# Reshaping a minibinder against the bacterial UPF0311 protein A2133_03665

The starting design is a helical minibinder of 94 residues that lays its first helix across the bacterial UPF0311 protein A2133_03665. All structures and outcomes here come from computer prediction, not from laboratory measurement.

Target sequence: MELRSEFLYRAHIDVEGFYEVGETFRGTRTIVRVKGGWFEGPKVKGEILPGTGDWFIMRPGGVAEGDVRDAYRTHDGHVVYVSYRAILNVPSEIWEGLGRGEDVDPAKYYLRGQPMFETAISTPYSWLNNTIAVSIGKQEAMGVTYDVHQIL

Starting binder: DDDSDELMYKVFFQRQAIRKFKDEIEEDDDGDDDDDDEVEEILEEIKKLQKKLYEAEYKGDPPENIEKFKKEYEKIVEKFRKLKKKVKEKKKKK

The two are predicted to dock like this:
Amino acid sequence: MELRSEFLYRAHIDVEGFYEVGETFRGTRTIVRVKGGWFEGPKVKGEILPGTGDWFIMRPGGVAEGDVRDAYRTHDGHVVYVSYRAILNVPSEIWEGLGRGEDVDPAKYYLRGQPMFETAISTPYSWLNNTIAVSIGKQEAMGVTYDVHQIL
Amino acid sequence: DDDSDELMYKVFFQRQAIRKFKDEIEEDDDGDDDDDDEVEEILEEIKKLQKKLYEAEYKGDPPENIEKFKKEYEKIVEKFRKLKKKVKEKKKKK
């Protein structure tokens, strides 16, 4: 059987700033503050609300993990909790280019996520509660853009 | 304050670049102990700059301090560039 997927939405998050925890027993921890963003797709669209973050960690060995808890608000007023884990594996020279503000082709690095959805069973978006999805991310200057695909 | 945000973002990415480079040279087993020490020193410098930027933002420091931090950033990046070039030259001679 072939694994099939369908585009669900594109999202963009804007970074507000950072709280550096530093080197811990798990790796180098940074808390990334998110000021908000947007999401848009054929079945769902709206805004990503402020007050969320990414509990980013750089592992020993140089692979990073994202751990994100977002609140989305649909264009018609429903709130969706989005929790996702991501793997970010970027060669040093690519990290360096991003640090210079270069627009780097996301095919040159690995940024993949697994969003999970939770919303009230009474909303027209309750089908999200039963959706498995994956994402492909692009690192932007002061934010990240994700294309999210549901698994069919 | 846009300049401060942009510098903070650049510092974050360069820190990851330096950290990843440290891991790459250690994994390669061709790394020399002096190069390991030098990359660690550069990593400590960028970490200190990051901390200074965070503290400056919290205190609301004047714009003149941002230019000082930008110069500090540029010096660190130049040190990193020189180290990478040195490591690359050593690999070619093997």

Along helix 1, the binder's Tyr9 and Phe12 rest on the target's strands around Phe18, while its Phe13, Gln16, Ala17 and Lys20 gather around Trp95 on a target helix. Binder helix 2 meets the target's Tyr19, Glu20 and Glu23, and helix 3 reaches the target's Glu96 and Gly99. Each mutant is compared with the baseline, meaning the best design so far.

## Mutant 1

What happens on changing the binder's glutamate 24 to valine? This helix 1 glutamate hydrogen-bonds to the backbone of the target's Ser92, but lies near the target's like-charged Glu93.

Computed binding goes down, and the starting design remains the baseline. Valine finds no lasting contact, and the binder's Lys20 comes away from the target's Pro91. The lost hydrogen bond probably outweighs any relief from repulsion.

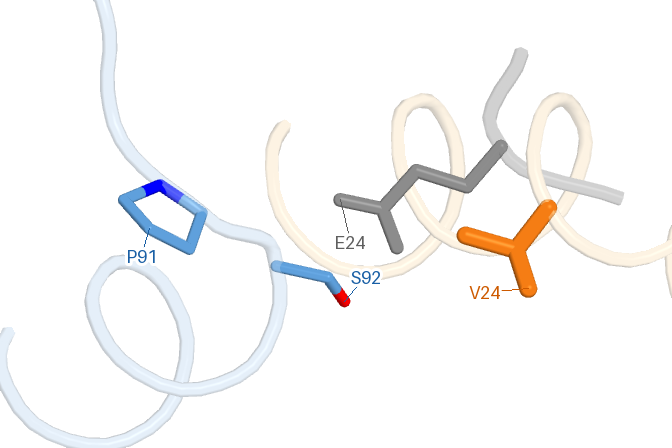
Glutamate 24 (gray) to valine (orange), with the target's Pro91 and Ser92 in blue. In every panel, a dashed line is a polar contact in that particular model; the description keeps to bonds found in a majority of the models.

## Mutant 2

In helix 2, the binder's Gln50 leans against the target's Glu20. How does glutamine 50 to lysine fare?

The mutant is predicted to bind worse and is set aside. Lysine keeps the packing and adds a salt bridge to Glu20, so the contacts do not explain the decline. A new pairing of opposite charges is no guarantee of improvement.

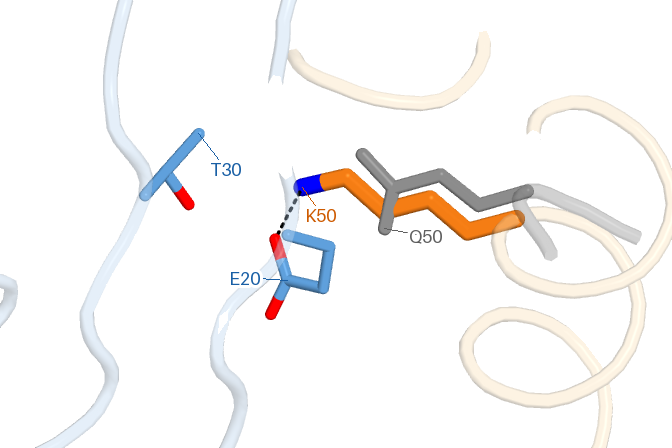
Glutamine 50 to lysine, beside the target's Glu20 and Thr30.

## Mutant 3

What does phenylalanine 13 to leucine do? The binder's ring projects from helix 1 onto the target's Trp95, Leu98, Gly99 and Gln139.

The substitution is expected to hurt, so phenylalanine stays. Leucine still meets the target's helix but no longer reaches Gln139 on a strand. Although also hydrophobic, it seems too small to span this site.

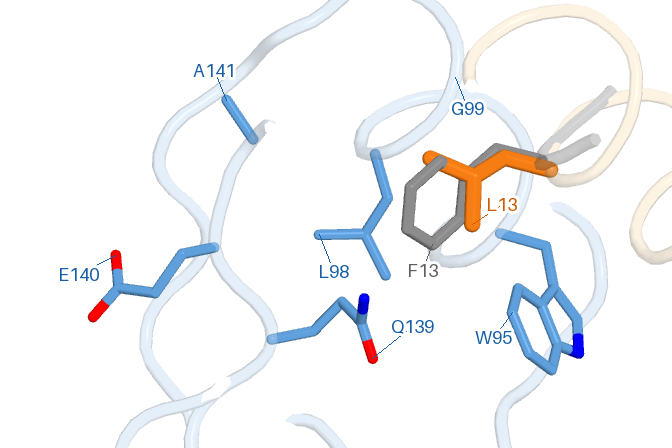
Phenylalanine 13 to leucine, among the target's Trp95, Leu98, Gly99 and Gln139.

## Mutant 4

The binder's Gln16, in helix 1, lies against the target's Met58 and Trp95. What comes of glutamine 16 to methionine?

Computed binding goes up, and this mutant becomes the baseline. Methionine keeps those neighbors and adds the target's Phe56. A flexible, nonpolar side chain probably suits this oily patch better than an amide, which gives up contact with water when buried. Elsewhere, the binder's Arg19 gains a hydrogen bond to the target's Thr28, and the binder's Tyr54 settles against the target's Phe18 and Glu20.

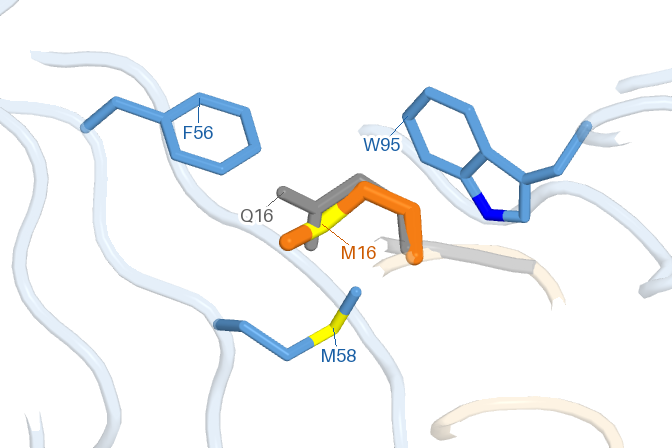
Glutamine 16 to methionine, with the target's Phe56, Met58 and Trp95.

## Mutant 5

What is the effect of lysine 20 to glutamate in binder helix 1? The lysine hydrogen-bonds to the target's Asn89 and Gly62 backbone, and lies along the target's Val90, Pro91, Ser92 and Trp95.

By the model, this mutant is far less likely to bind, and it is dropped. Glutamate touches only Pro91 and Ser92. Shorter, negative and unable to donate hydrogen bonds, it apparently cannot link the target segments that lysine joins.

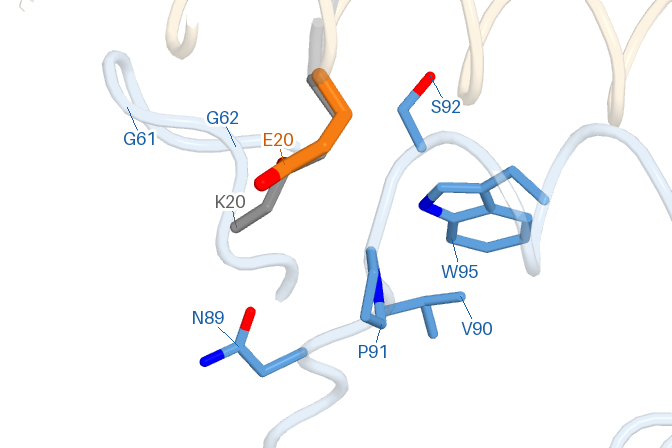
Lysine 20 to glutamate, near the target's Gly62, Asn89, Pro91, Ser92 and Trp95.

## Mutant 6

The binder's Glu24 still hydrogen-bonds to the target's Ser92 backbone. How does glutamate 24 to arginine compare?

Predicted binding is worse, so the baseline stands. Arginine trades that bond for a salt bridge with the target's Glu93. Among other shifts, the binder's Lys20 gains a hydrogen bond to the target's Val90 backbone but leaves Pro91 and Trp95. The new interactions seem not to repay these losses.

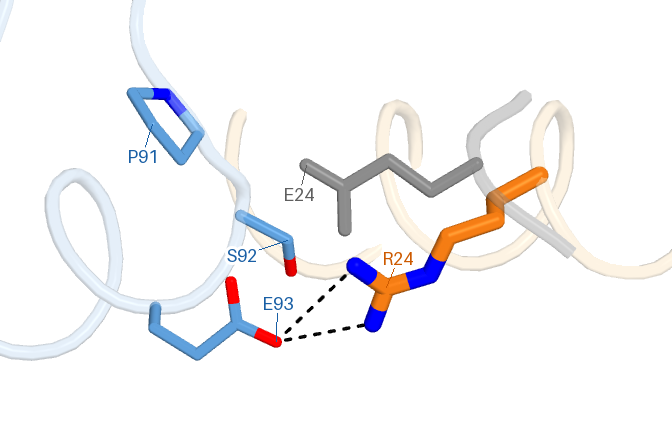
Glutamate 24 to arginine, alongside the target's Pro91, Ser92 and Glu93.

## Mutant 7

Phe21, in binder helix 1, only grazes the target's Ser92. What follows from phenylalanine 21 to isoleucine?

Computed binding falls sharply, and the substitution is not kept. Isoleucine sits against Ser92, but the binder's Glu24 loses its hydrogen bond there, and the binder's Lys20 parts from the target's Pro91. These changes hardly explain so large a drop. The ring may support the binder's own fold, or the beta-branched isoleucine may sit awkwardly in the helix.

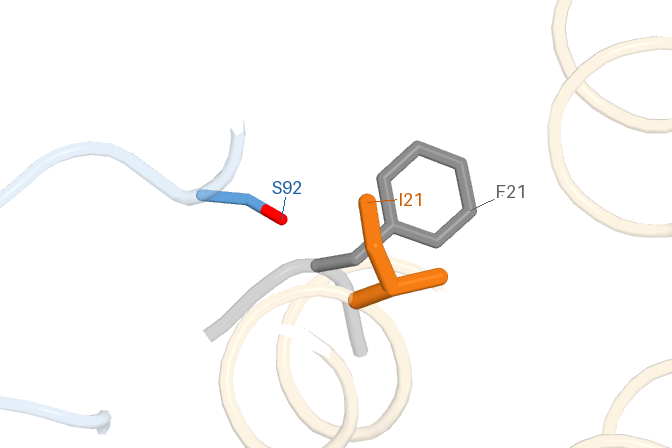
Phenylalanine 21 to isoleucine, next to the target's Ser92.

## Mutant 8

What about glutamate 24 to lysine, which places an amine on the binder where a carboxylate bonds to the target's Ser92 backbone?

This substitution is expected to hurt, and glutamate stays. Lysine has no consistent partner on the target. The binder gains contacts with the target's Gly99 and Val90, but gives up some packing at Gly61, Pro91 and Trp95. A likely cause is that a charged amine cannot accept a hydrogen bond from the backbone as glutamate can.

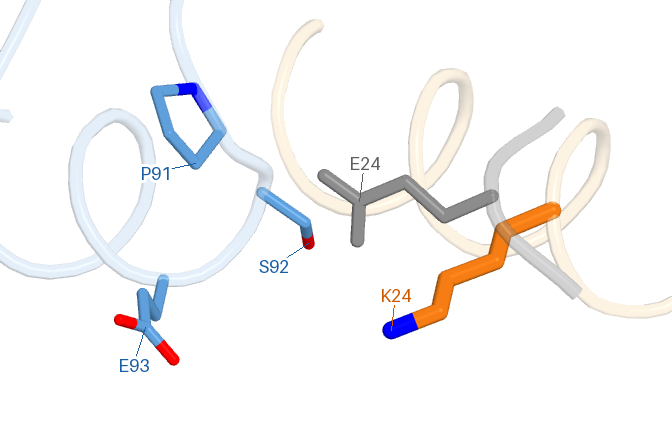
Glutamate 24 to lysine, with the target's Pro91, Ser92 and Glu93.

## Mutant 9

The binder's Gln14 rests on the target's Glu96 from helix 1. Where does glutamine 14 to valine leave the design?

Computed binding is about the same, and the baseline is retained. Valine makes no regular contact with the target, while the binder's Arg19 and Tyr54 let go of the target's Thr28 and Phe18, respectively. These interactions appear to contribute little.

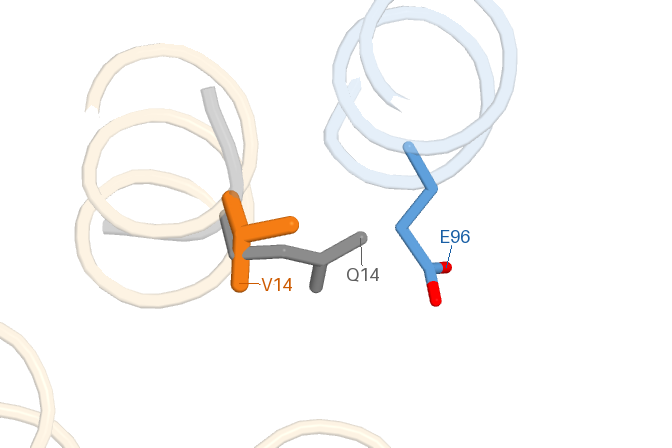
Glutamine 14 to valine, beside the target's Glu96.

## Mutant 10

How does the design respond to tyrosine 54 to serine? This residue of binder helix 2 covers the target's Phe18 and Glu20 and hydrogen-bonds to the latter's backbone.

The mutant is predicted to bind about equally well, and it is not adopted. Serine merely brushes Glu20, and the bond from the binder's Arg19 to the target's Thr28 disappears. Despite its size, the tyrosine seems to be a minor part of the interface.

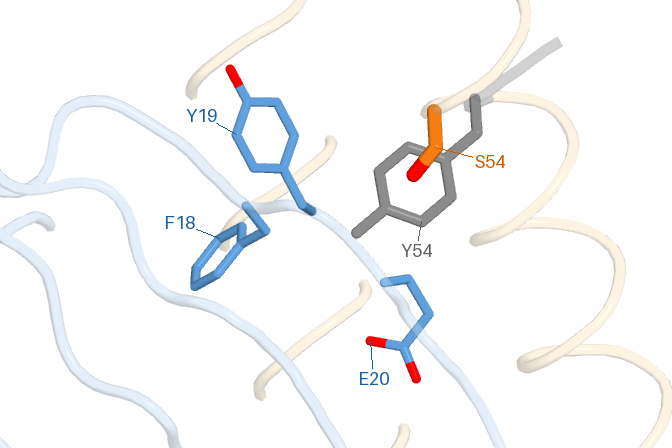
Tyrosine 54 to serine, by the target's Phe18, Tyr19 and Glu20.

## Mutant 11

The binder's Lys20 combines packing around the target's Trp95 with hydrogen bonds to the target's Gly62 and Asn89. What does lysine 20 to methionine bring?

Computed binding declines, so lysine remains. Methionine lies against the target's Met58, Gly62 and Ser92 without those hydrogen bonds, and the binder's Asp23 loses its hold on the target's Gly61 and Gly62. Methionine plausibly imitates lysine's hydrocarbon stem but offers nothing in place of its charged tip.

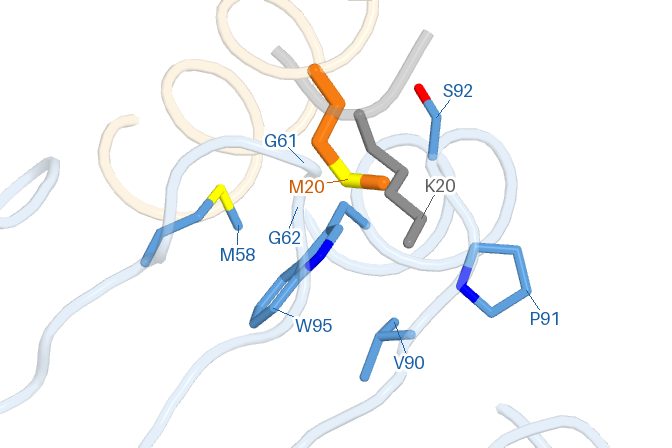
Lysine 20 to methionine, among the target's Met58, Gly62, Ser92 and Trp95.

## Mutant 12

How does glutamate 24 to methionine turn out, with a long, neutral side chain replacing the binder's hydrogen-bond partner for the target's Ser92?

The model makes this mutant less likely to bind, and it is discarded. Methionine does not settle on the target, and the binder's Lys20 slips off the target's Trp95. With valine, arginine and lysine also falling short, the shared loss of the Ser92 backbone bond is the simplest explanation.

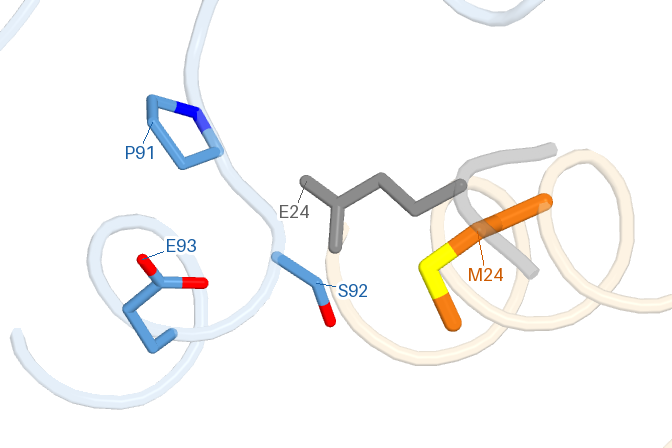
Glutamate 24 to methionine, near the target's Pro91, Ser92 and Glu93.

## Mutant 13

Phe12, in binder helix 1, sits on the target's strand residues Phe18, Thr30 and Phe56. What results from phenylalanine 12 to tyrosine?

Predicted binding hardly moves, and the baseline holds. Tyrosine keeps Phe18 and Thr30 but loses Phe56, and the binder's Arg19 and Tyr54 shed their respective contacts with the target's Thr28 and Phe18. The added hydroxyl finds no hydrogen-bond partner on the target, and the ring presumably does most of the same work as before.

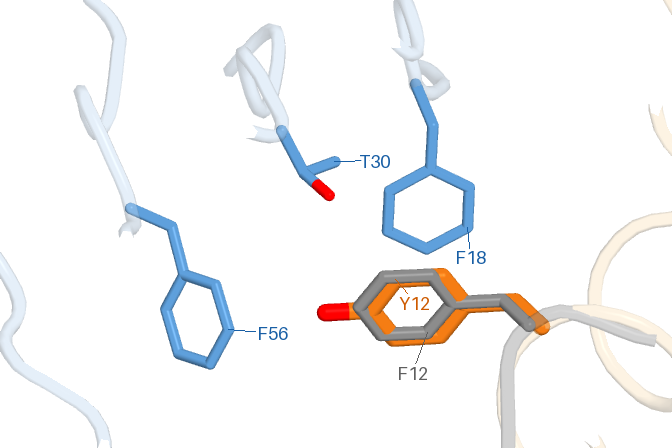
Phenylalanine 12 to tyrosine, with the target's Phe18, Thr30 and Phe56.

## Mutant 14

What happens with lysine 20 to phenylalanine, at the binder position that bonds to the target's Gly62 and Asn89 and lies against its Trp95?

The mutant is predicted to bind much worse and is not carried forward. The ring meets the target's Gly62, Pro91, Ser92 and Trp95, but lysine's hydrogen bonds vanish, as does the one from the binder's Glu24 to Ser92. New bonds to the target's backbone at Gly61 and Gly99 evidently do not compensate. A rigid ring may disturb this polar site more than flexible methionine does.

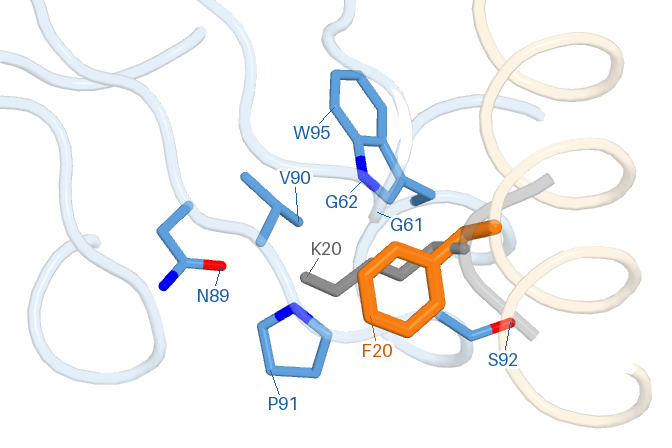
Lysine 20 to phenylalanine, amid the target's Gly62, Asn89, Pro91, Ser92 and Trp95.

## Mutant 15

The binder's Ala17, in helix 1, touches the target's Trp95 and Glu96, and its backbone hydrogen-bonds to the target's Ser92. How does alanine 17 to methionine fare?

Computed binding drops steeply, and alanine stays. The model cannot place this mutant on the target with confidence, so its contacts are unknown. Probably the helices approach so closely here that a long side chain forces them apart.

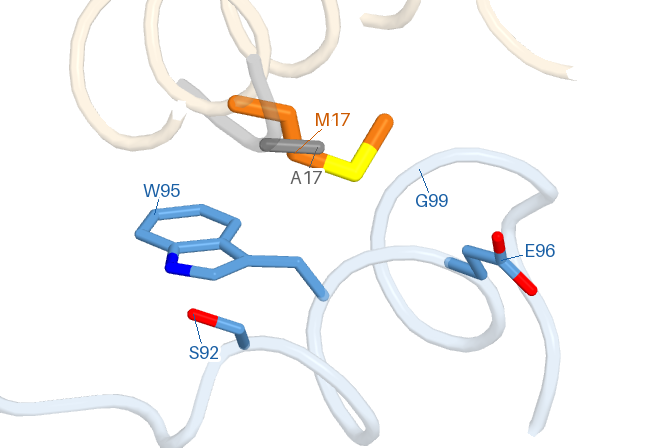
Alanine 17 to methionine, with the target's Ser92, Trp95, Glu96 and Gly99.

## Mutant 16

What comes of phenylalanine 12 to tryptophan, where the binder's ring meets the target's Phe18, Thr30 and Phe56?

The substitution is expected to help, and it joins Met16 in a new baseline. Tryptophan keeps those contacts, reaches the target's Trp95 and hydrogen-bonds to Thr30. Its broader ring and ring NH seem to use space and a polar partner that tyrosine does not. Added hydrogen bonds from the binder's Gln14 to the target's Glu96, and from the binder's Tyr54 to the target's Phe18 backbone, may contribute, although the bond to the target's Thr28 is lost.

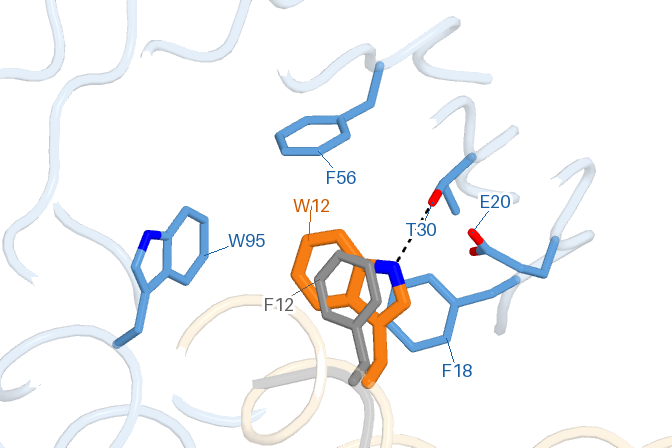
Phenylalanine 12 to tryptophan, among the target's Phe18, Thr30, Phe56 and Trp95.

## Mutant 17

In helix 2, the binder's Lys47 forms a salt bridge with the target's Glu23. What does lysine 47 to glutamate do?

Computed binding is essentially unchanged, and the baseline keeps its lysine. Glutamate puts a negative charge near Glu23 in place of the bridge. Surrounding water may soften both attraction and repulsion here.

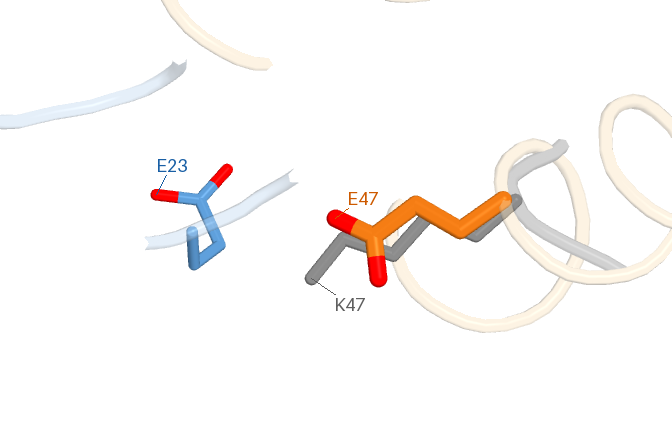
Lysine 47 to glutamate, beside the target's Glu23.

## The resulting design

The best design combines glutamine 16 to methionine with phenylalanine 12 to tryptophan. It is predicted to bind far better than the start, and its interface is modelled with confidence.

Final binder: DDDSDELMYKVWFQRMAIRKFKDEIEEDDDGDDDDDDEVEEILEEIKKLQKKLYEAEYKGDPPENIEKFKKEYEKIVEKFRKLKKKVKEKKKKK

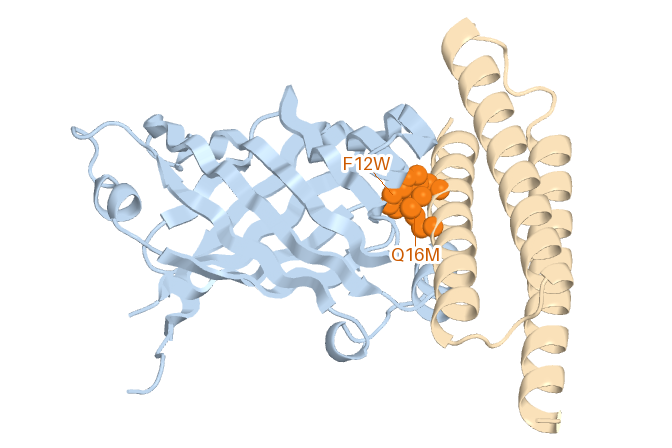
The final complex, with the target pale blue, the binder pale orange and the binder's substituted Trp12 and Met16 as orange spheres.

## What does this target want from a binder?

The predictions favor a helix that fills the hydrophobic surface formed by the target's Phe18, Phe56, Met58 and Trp95. On the binder, that means tryptophan at position 12, which also bonds to the target's Thr30, phenylalanine over leucine at 13, and nonpolar methionine at 16. The binder's Tyr9 is also closely engaged, though its importance is untested.

Farther along the helix, the predictions favor a close fit and specific hydrogen bonds. The binder does best with a small alanine at 17, lysine at 20 to donate bonds to the target's Gly62 and Asn89, and glutamate at 24 to accept one from the target's Ser92 backbone. The binder's Phe21 is worth keeping despite its modest contact.

Binder positions 14, 47 and 54 tolerate the substitutions tried. The changes to avoid, by the model, are bulk at 17, loss of the amine at 20, isoleucine at 21, and positive residues at 24 or 50, where even a new salt bridge comes with lower computed binding.